Target, an exonuclease domain-containing protein from Vibrio (possibly a single domain): MTQKYFNEDTHVACVDFEFNIPRSGRLAEKHIVEVGVIICDLRGCEIDRLSMMVRPLGRLSEKTLSFLGKTRSEFESAPSLSDAVNAMEALFRKHNVQMWCSWGDMDLKVARSQFGLIGFHNSLVLSTEYVDLQNEWAYSYNHIGKRMSLIDVVEDFIGVWEGNQHLAVDDAKNLSRVLSILEAN

Starting minibinder: NEAERFVSGKAKPINKKLVARARSLGHDEAVAIFDAGHAEMKKAGEAGDMDEVMKRFKKLTRDLVPLIQ

Co-folded model of the target and the binder:
Amino acid sequence: MTQKYFNEDTHVACVDFEFNIPRSGRLAEKHIVEVGVIICDLRGCEIDRLSMMVRPLGRLSEKTLSFLGKTRSEFESAPSLSDAVNAMEALFRKHNVQMWCSWGDMDLKVARSQFGLIGFHNSLVLSTEYVDLQNEWAYSYNHIGKRMSLIDVVEDFIGVWEGNQHLAVDDAKNLSRVLSILEAN
Amino acid sequence: NEAERFVSGKAKPINKKLVARARSLGHDEAVAIFDAGHAEMKKAGEAGDMDEVMKRFKKLTRDLVPLIQ
């Protein structure tokens, strides 16, 4: 972990998005459908959290609905992406979040694309410092810099996975557990 | 060899920092856990056995994690 950005009083947002799996692979079609956030200190101690389903900006692929095990109507009744971004910003302001992170930088790329589509390209989330923890882990804890899945890292180096792998906030919680080990360095 | 370089250059510094953090929290038993785990990892490294080094590194890290919570 790069220590030049942080000190002992730093609050961090561990973030996971779930999004559409489009046939094209286009970022604009990776519609966000769930957001999970764990606010923690550098020791990984949880301070607050956010868990929301998100109404997608466009039609979800059948593959996505099958994978998520939910109906289109469940997503159509969810809060808007604007509501989710506003909630994330409120949480970032409440805790003076200095850095956010995810497992792999696809979450940043999707956020830039999807937030941009609704006019939130200058959001507090996108202007806050970002770190890809999968990349940081690979170069610190793997002898060849090989990327590992989050569950493999947690179960190999930390302990039993906490919660449900299909829930964004639980993925974010386990991400905070990895953060705590990286910051001990 | 590559395995020895990983043990001395990456695994050892990482685990020693975890030990230092555990000790700052009152868990002096971290020293014995490190000494035992590192000795096995070093032995595997000297044998050039990267798979065993990685297995030992994961286990030692996993054994130290409860002490830094």

The binder's first and third helices meet a site that includes helical Tyr141, Asp156, Phe157, Ile158 and Ile181, and loop residues Arg43, His143 and Asn185. Arg43 and all residues numbered above 100 are the target's; the rest are the binder's. Every structure and binding outcome here is computed, not measured. Each design is made from, and compared with, the best so far, called the working design.

Third-helix Val65 packs against Ile158 and Ile181. Should serine in its place go into affinity maturation?

Prediction: No; it seems to undermine binding severely. No reliable bound arrangement emerges, perhaps because this version of the binder depends on valine's nonpolar contacts.

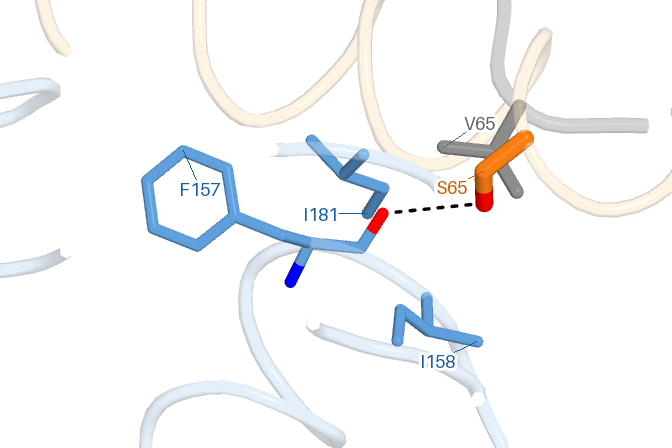
Serine replaces Val65 near Phe157, Ile158 and Ile181, with the old side chain gray, the new orange and target residues blue. These views use one predicted model apiece and draw its polar contacts as dashes; the text goes by what most predictions agree on, which may be fewer bonds.

In the first helix, Gly9 makes no lasting contact, Ile14 rests on Tyr141, and Lys17 on Asn185. With asparagine, alanine and glycine in their respective places, which way does binding move?

Prediction: Upward; binding improves, and this becomes the working design. Asn9 stays clear, Ala14 still meets Tyr141, and Gly17 grazes Ala184 and Asn185. Lys10 gains a hydrogen bond to Asn142's backbone. Smaller side chains may let the helix settle better, though no single change can be credited.

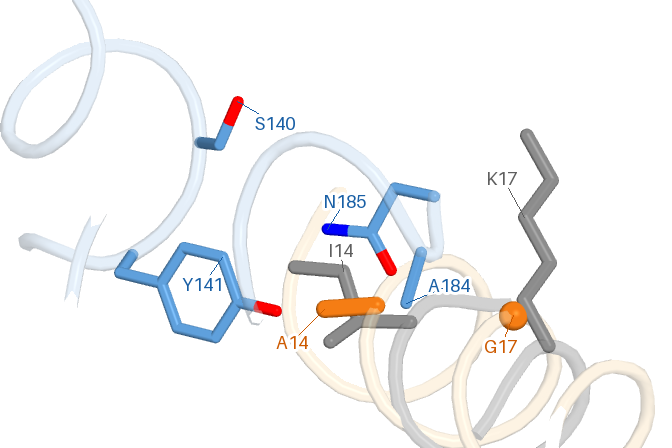
Alanine and glycine replace Ile14 and Lys17 near Tyr141, Ala184 and Asn185.

First-helix Phe6 lies against Tyr141, Asn142 and His143. Is the effect of threonine in its place positive, negative or null?

Prediction: Strongly negative. The binder finds no convincing placement, probably because a short, polar side chain cannot cover the same surface as the ring.

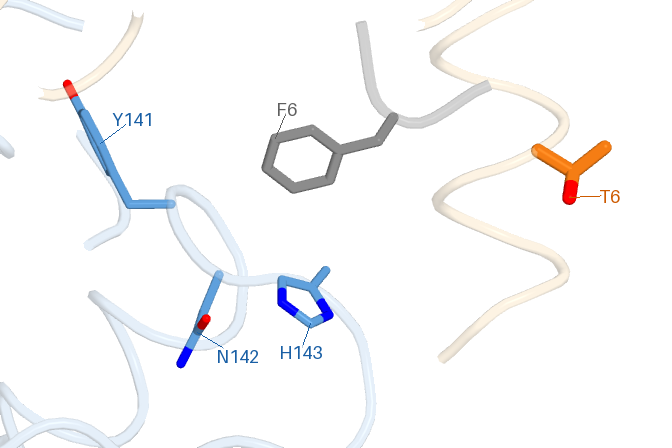
Threonine replaces Phe6 near Tyr141, Asn142 and His143, overlaid on the earlier pose.

Glu2, early in the first helix, just brushes Ile144. Does valine in its place improve on the working design?

Prediction: No, binding declines. Val2 makes no steady contact, and Lys10 loses its bond to Asn142. Valine's poorer helix-forming tendency may contribute.

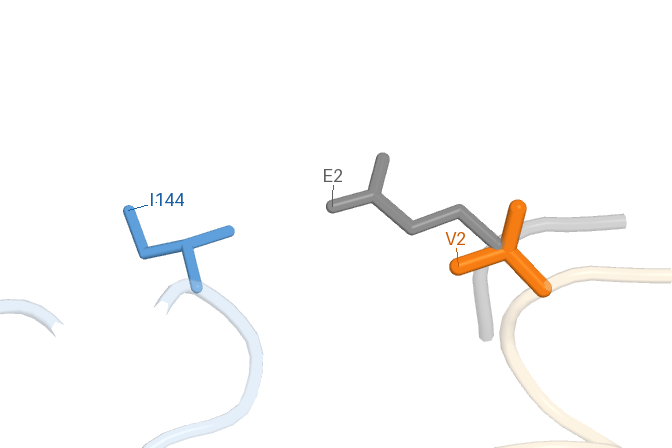
Valine replaces Glu2 near Ile144.

In the first helix, Ala14 touches Tyr141, and Arg21 touches Ala184 near the like-charged Arg43; third-helix Met50 touches His143. Do lysine, leucine and phenylalanine in their respective places make the binder less effective?

Prediction: Yes, far less effective. The complex is no longer modelled with confidence. Removing a like-charge pairing sounds helpful, but any benefit may be outweighed by added bulk at 14 or 50.

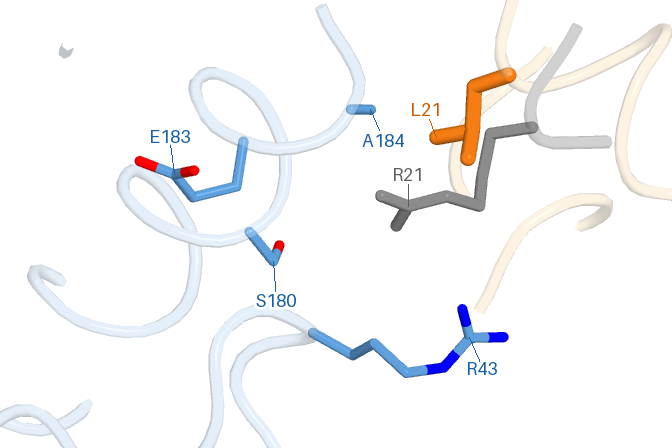
Leucine replaces Arg21 near Arg43 and Ala184, overlaid on the earlier pose.

Val65 still packs against Ile158 and Ile181. Is serine in its place bad news for the current working design?

Prediction: No, it is good news for binding, and the change is kept. Ser65 hydrogen-bonds to Phe157's backbone while touching Ile158, and binder Ile68 now packs on Ile181, although Lys10's bond to Asn142 goes. Since the same change fared badly before, the altered first helix presumably allows a fit that can use the hydroxyl.

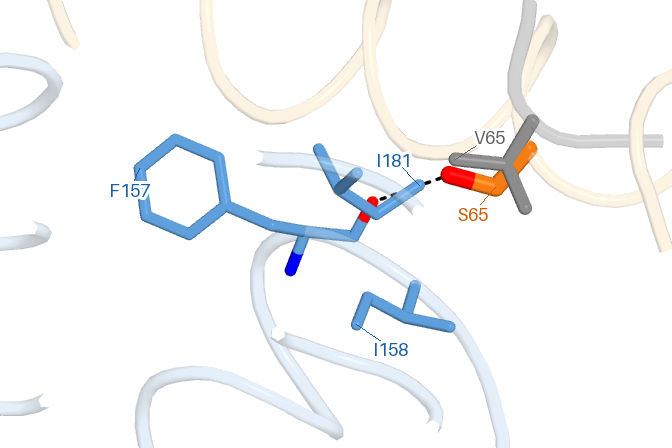
Serine replaces Val65 near Phe157, Ile158 and Ile181.

Phe6 contacts Asn142 and His143, and Arg21 contacts Arg43 and Ala184. Third-helix Arg62 hydrogen-bonds to the backbones of Glu155 and Phe157 and lies along Phe157, Ile158 and Gly159. Should histidine, aspartate and isoleucine in their respective places go forward?

Prediction: No; they seem to damage binding badly, leaving no dependable pose. Aspartate could in principle attract Arg43, but the disruption at 6 and 62 may matter more.

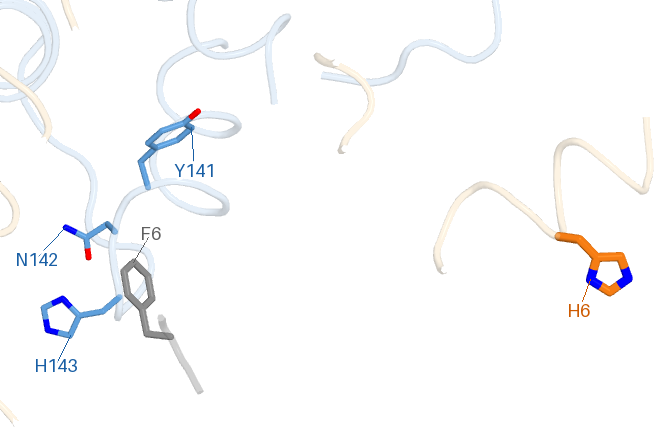
Histidine replaces Phe6 near Tyr141, Asn142 and His143, overlaid on the earlier pose.

With glutamine in place of Phe6, which covers Asn142 and His143, in which direction does binding shift?

Prediction: Sharply downward, and the binder's placement becomes uncertain. Together with the threonine and histidine designs, this suggests a need for a broad nonpolar side chain.

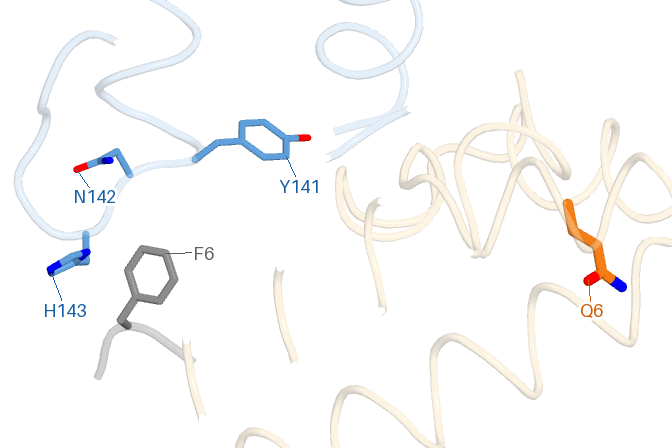
Glutamine replaces Phe6 near Tyr141, Asn142 and His143, overlaid on the earlier pose.

Third-helix Lys58 packs on Asp156 and Phe157 and forms a salt bridge with Asp156. Is tyrosine in its place positive, negative or null for affinity?

Prediction: Strongly negative. Tyr58 touches Phe157, but the salt bridge is gone. Phe57 loses contact with Phe157, and Arg62 loses its bond to Phe157 and contact with Gly159. The charge pair probably helps hold this helix in position.

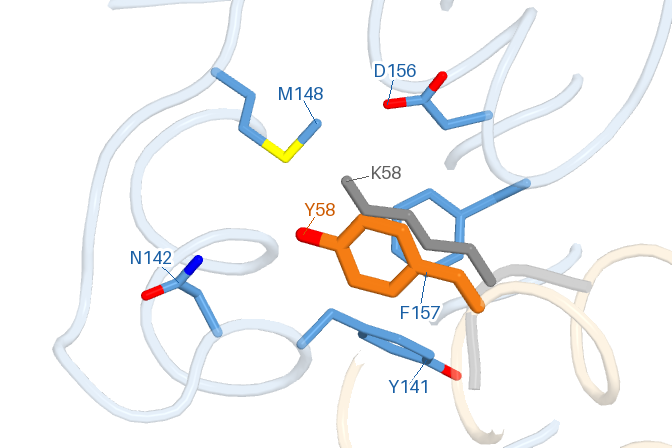
Tyrosine replaces Lys58 near Asp156 and Phe157.

First-helix Leu18 sits against Ile181. Does phenylalanine in its place give better binding than the working design?

Prediction: No, binding falls steeply, with no trustworthy docking. Both residues are hydrophobic, so the ring's size or shape is the likely problem.

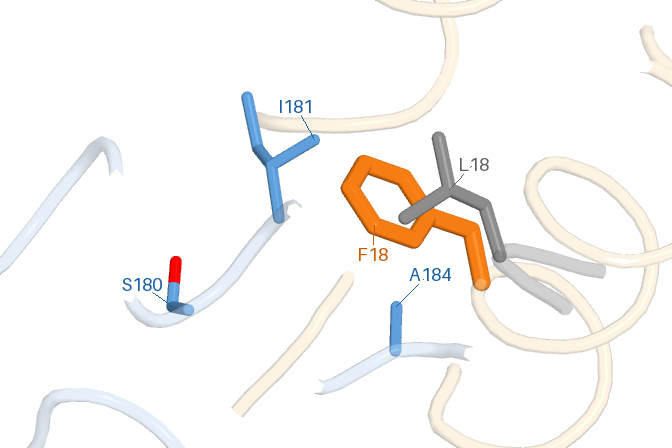
Phenylalanine replaces Leu18 near Ser180, Ile181 and Ala184.

First-helix Pro13 skims Asn185, Lys58 pairs with Asp156, and Arg62 bonds to Glu155 and Phe157. Do alanine, methionine and histidine in their respective places make the binder less effective?

Prediction: Yes, much less. No clear binding mode remains. Methionine cannot form the salt bridge and histidine lacks arginine's reach; either could contribute.

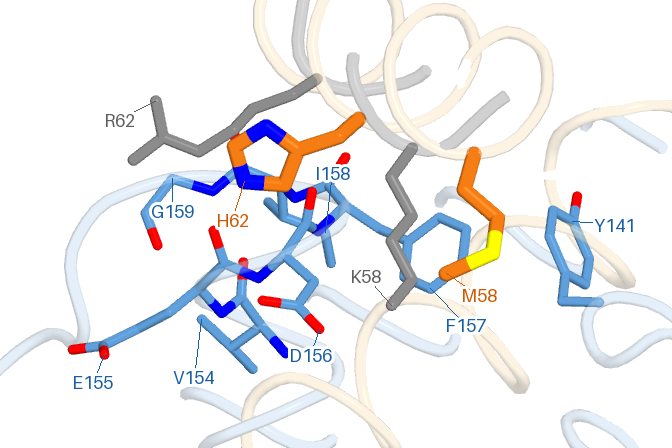
Methionine and histidine replace Lys58 and Arg62 near Glu155, Asp156 and Phe157, overlaid on the earlier pose.

Ala14 packs against Tyr141. Is serine in its place bad news for binding?

Prediction: Yes, very bad news. Ser14 trades that packing for a backbone hydrogen bond to Asn185, while Phe6 leaves Asn142 and Arg62 leaves Gly159. A hydroxyl apparently suits the spot beside the aromatic ring less well than a plain methyl.

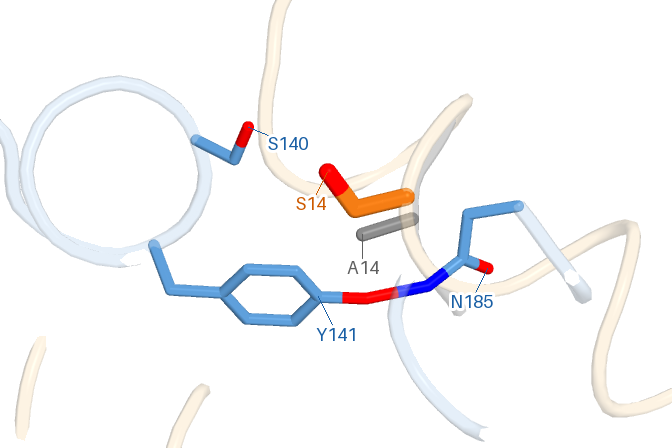
Serine replaces Ala14 near Ser140, Tyr141 and Asn185.

First-helix Leu25 only grazes Arg43. Should glutamine in its place enter affinity maturation?

Prediction: No; it seems to weaken binding greatly. Gln25 has no lasting target contact. So small a change in contacts does not explain the loss.

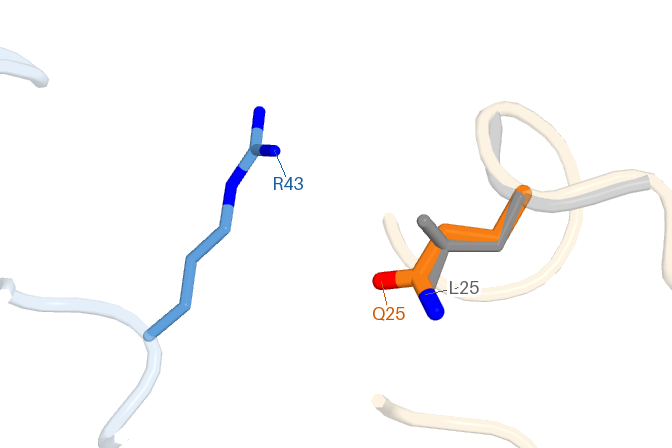
Glutamine replaces Leu25 near Arg43.

Gly45, in the second helix, has no steady contact with the target. Which way does binding move with alanine in its place?

Prediction: Upward, making this the working design. Ala45 also stays off the target, so contacts offer no explanation. Alanine favors helices more than glycine does and may steady the fold.

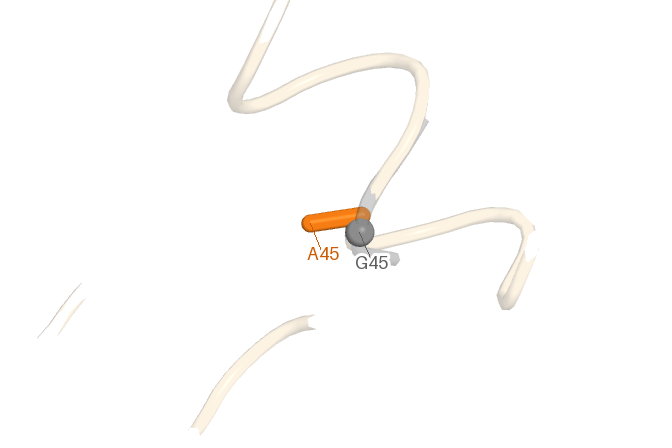
Alanine replaces Gly45, with no target residue close enough to draw.

Arg62 bonds to Glu155 and Phe157 and packs along Phe157 through Gly159. Is asparagine in its place positive, negative or null?

Prediction: Strongly negative, with no well-defined complex. Asparagine can donate hydrogen bonds but is probably too short to span this stretch.

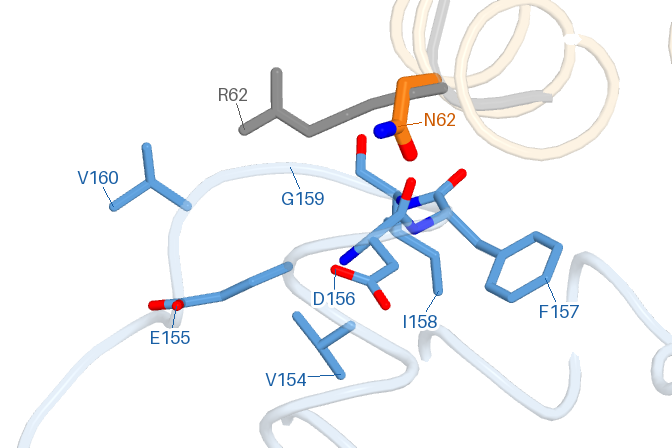
Asparagine replaces Arg62 near Glu155, Phe157, Ile158 and Gly159, overlaid on the earlier pose.

Ala14 meets Tyr141, Gly17 brushes Ala184, and third-helix Phe57 packs on Tyr141 and Phe157. Do asparagine, methionine and methionine in their respective places improve on the working design?

Prediction: No, binding declines greatly. Asn14 keeps Tyr141 and hydrogen-bonds to Ser140's backbone and Asn185, and Met17 touches Asn185. But Met57 reaches only Tyr141, Phe6 loses Asn142, and Arg62 loses Ile158. The added bonds apparently cannot repay the lost packing.

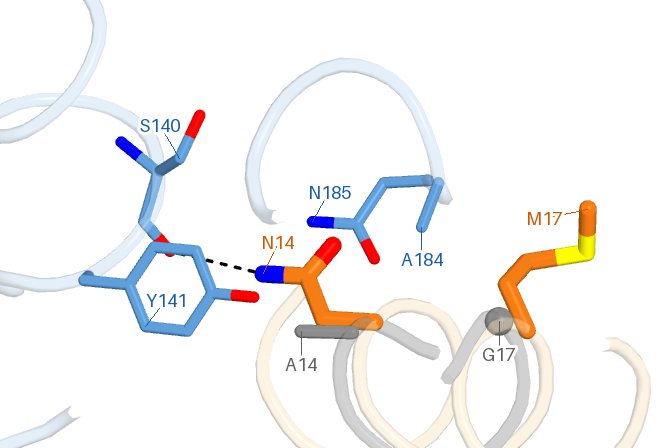
Asparagine and methionine replace Ala14 and Gly17 near Ser140, Tyr141 and Asn185.

In the third helix, Met54 contacts His143, Arg62 holds Glu155 and Phe157 through Gly159, and Ile68 contacts Ser180 and Ile181. Do phenylalanine, asparagine and glutamine in their respective places make the binder less effective?

Prediction: Yes, far less, and its position is unresolved. Asn62 does comparable harm alone, so this says little about the other changes.

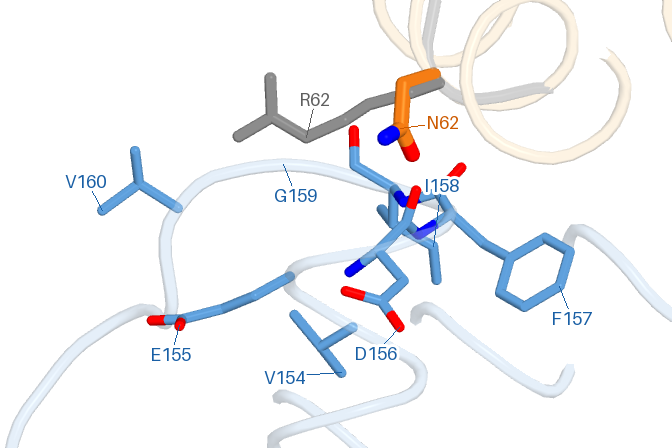
Asparagine replaces Arg62 near Glu155, Phe157 and Ile158, overlaid on the earlier pose.

First-helix Arg5 makes no steady contact, Ala14 touches Tyr141, and Met54 touches His143. Are glutamate, isoleucine and aspartate in their respective places bad news for binding?

Prediction: Yes, very bad news. Glu5 stays clear and Ile14 still meets Tyr141, but Asp54 lets go of His143 and Arg62 loses Gly159. Lost methionine packing is a plausible cause, though it is not isolated.

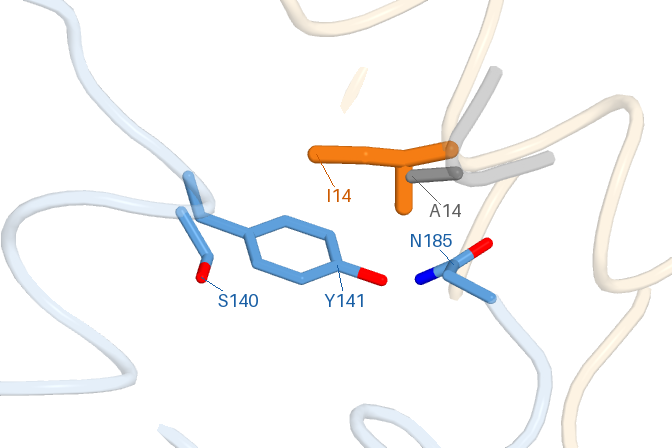
Isoleucine replaces Ala14 near Ser140, Tyr141 and Asn185.

The best design overall carries Asn9, Ala14, Gly17, Ala45 and Ser65. It has a confidently modelled interface and is predicted to bind far better than the start.

Its sequence: NEAERFVSNKAKPANKGLVARARSLGHDEAVAIFDAGHAEMKKAAEAGDMDEVMKRFKKLTRDLSPLIQ

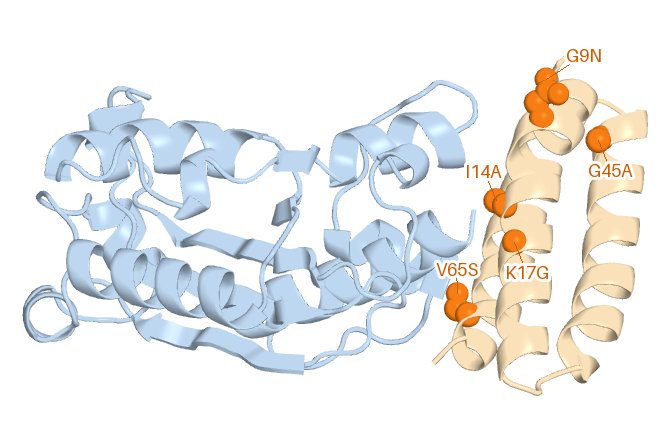
The final complex, with the target pale blue, the binder pale orange and side chains that differ from the start as orange spheres.

For this target, the predictions favor nonpolar packing reinforced by specific polar contacts. The first helix does best with phenylalanine at 6 over Asn142 and His143, a small nonpolar residue at 14 beside Tyr141, and leucine at 18 against Ile181. The third does best with lysine at 58 for Asp156 and a long arginine at 62 along Glu155 through Gly159. Serine at 65 bonds to Phe157's backbone, but helps only with the revised first helix.

Lys10, Arg21, Met50, Met54, Phe57, Thr61 and Ile68 complete the modelled interface, though none is tested alone. Away from the main contacts, the predictions favor keeping Glu2 and Leu25 and using alanine at 45. They weigh against polar replacements at 6 or 14, a ring at 18, losing the charge at 58, and shortening the side chain at 62.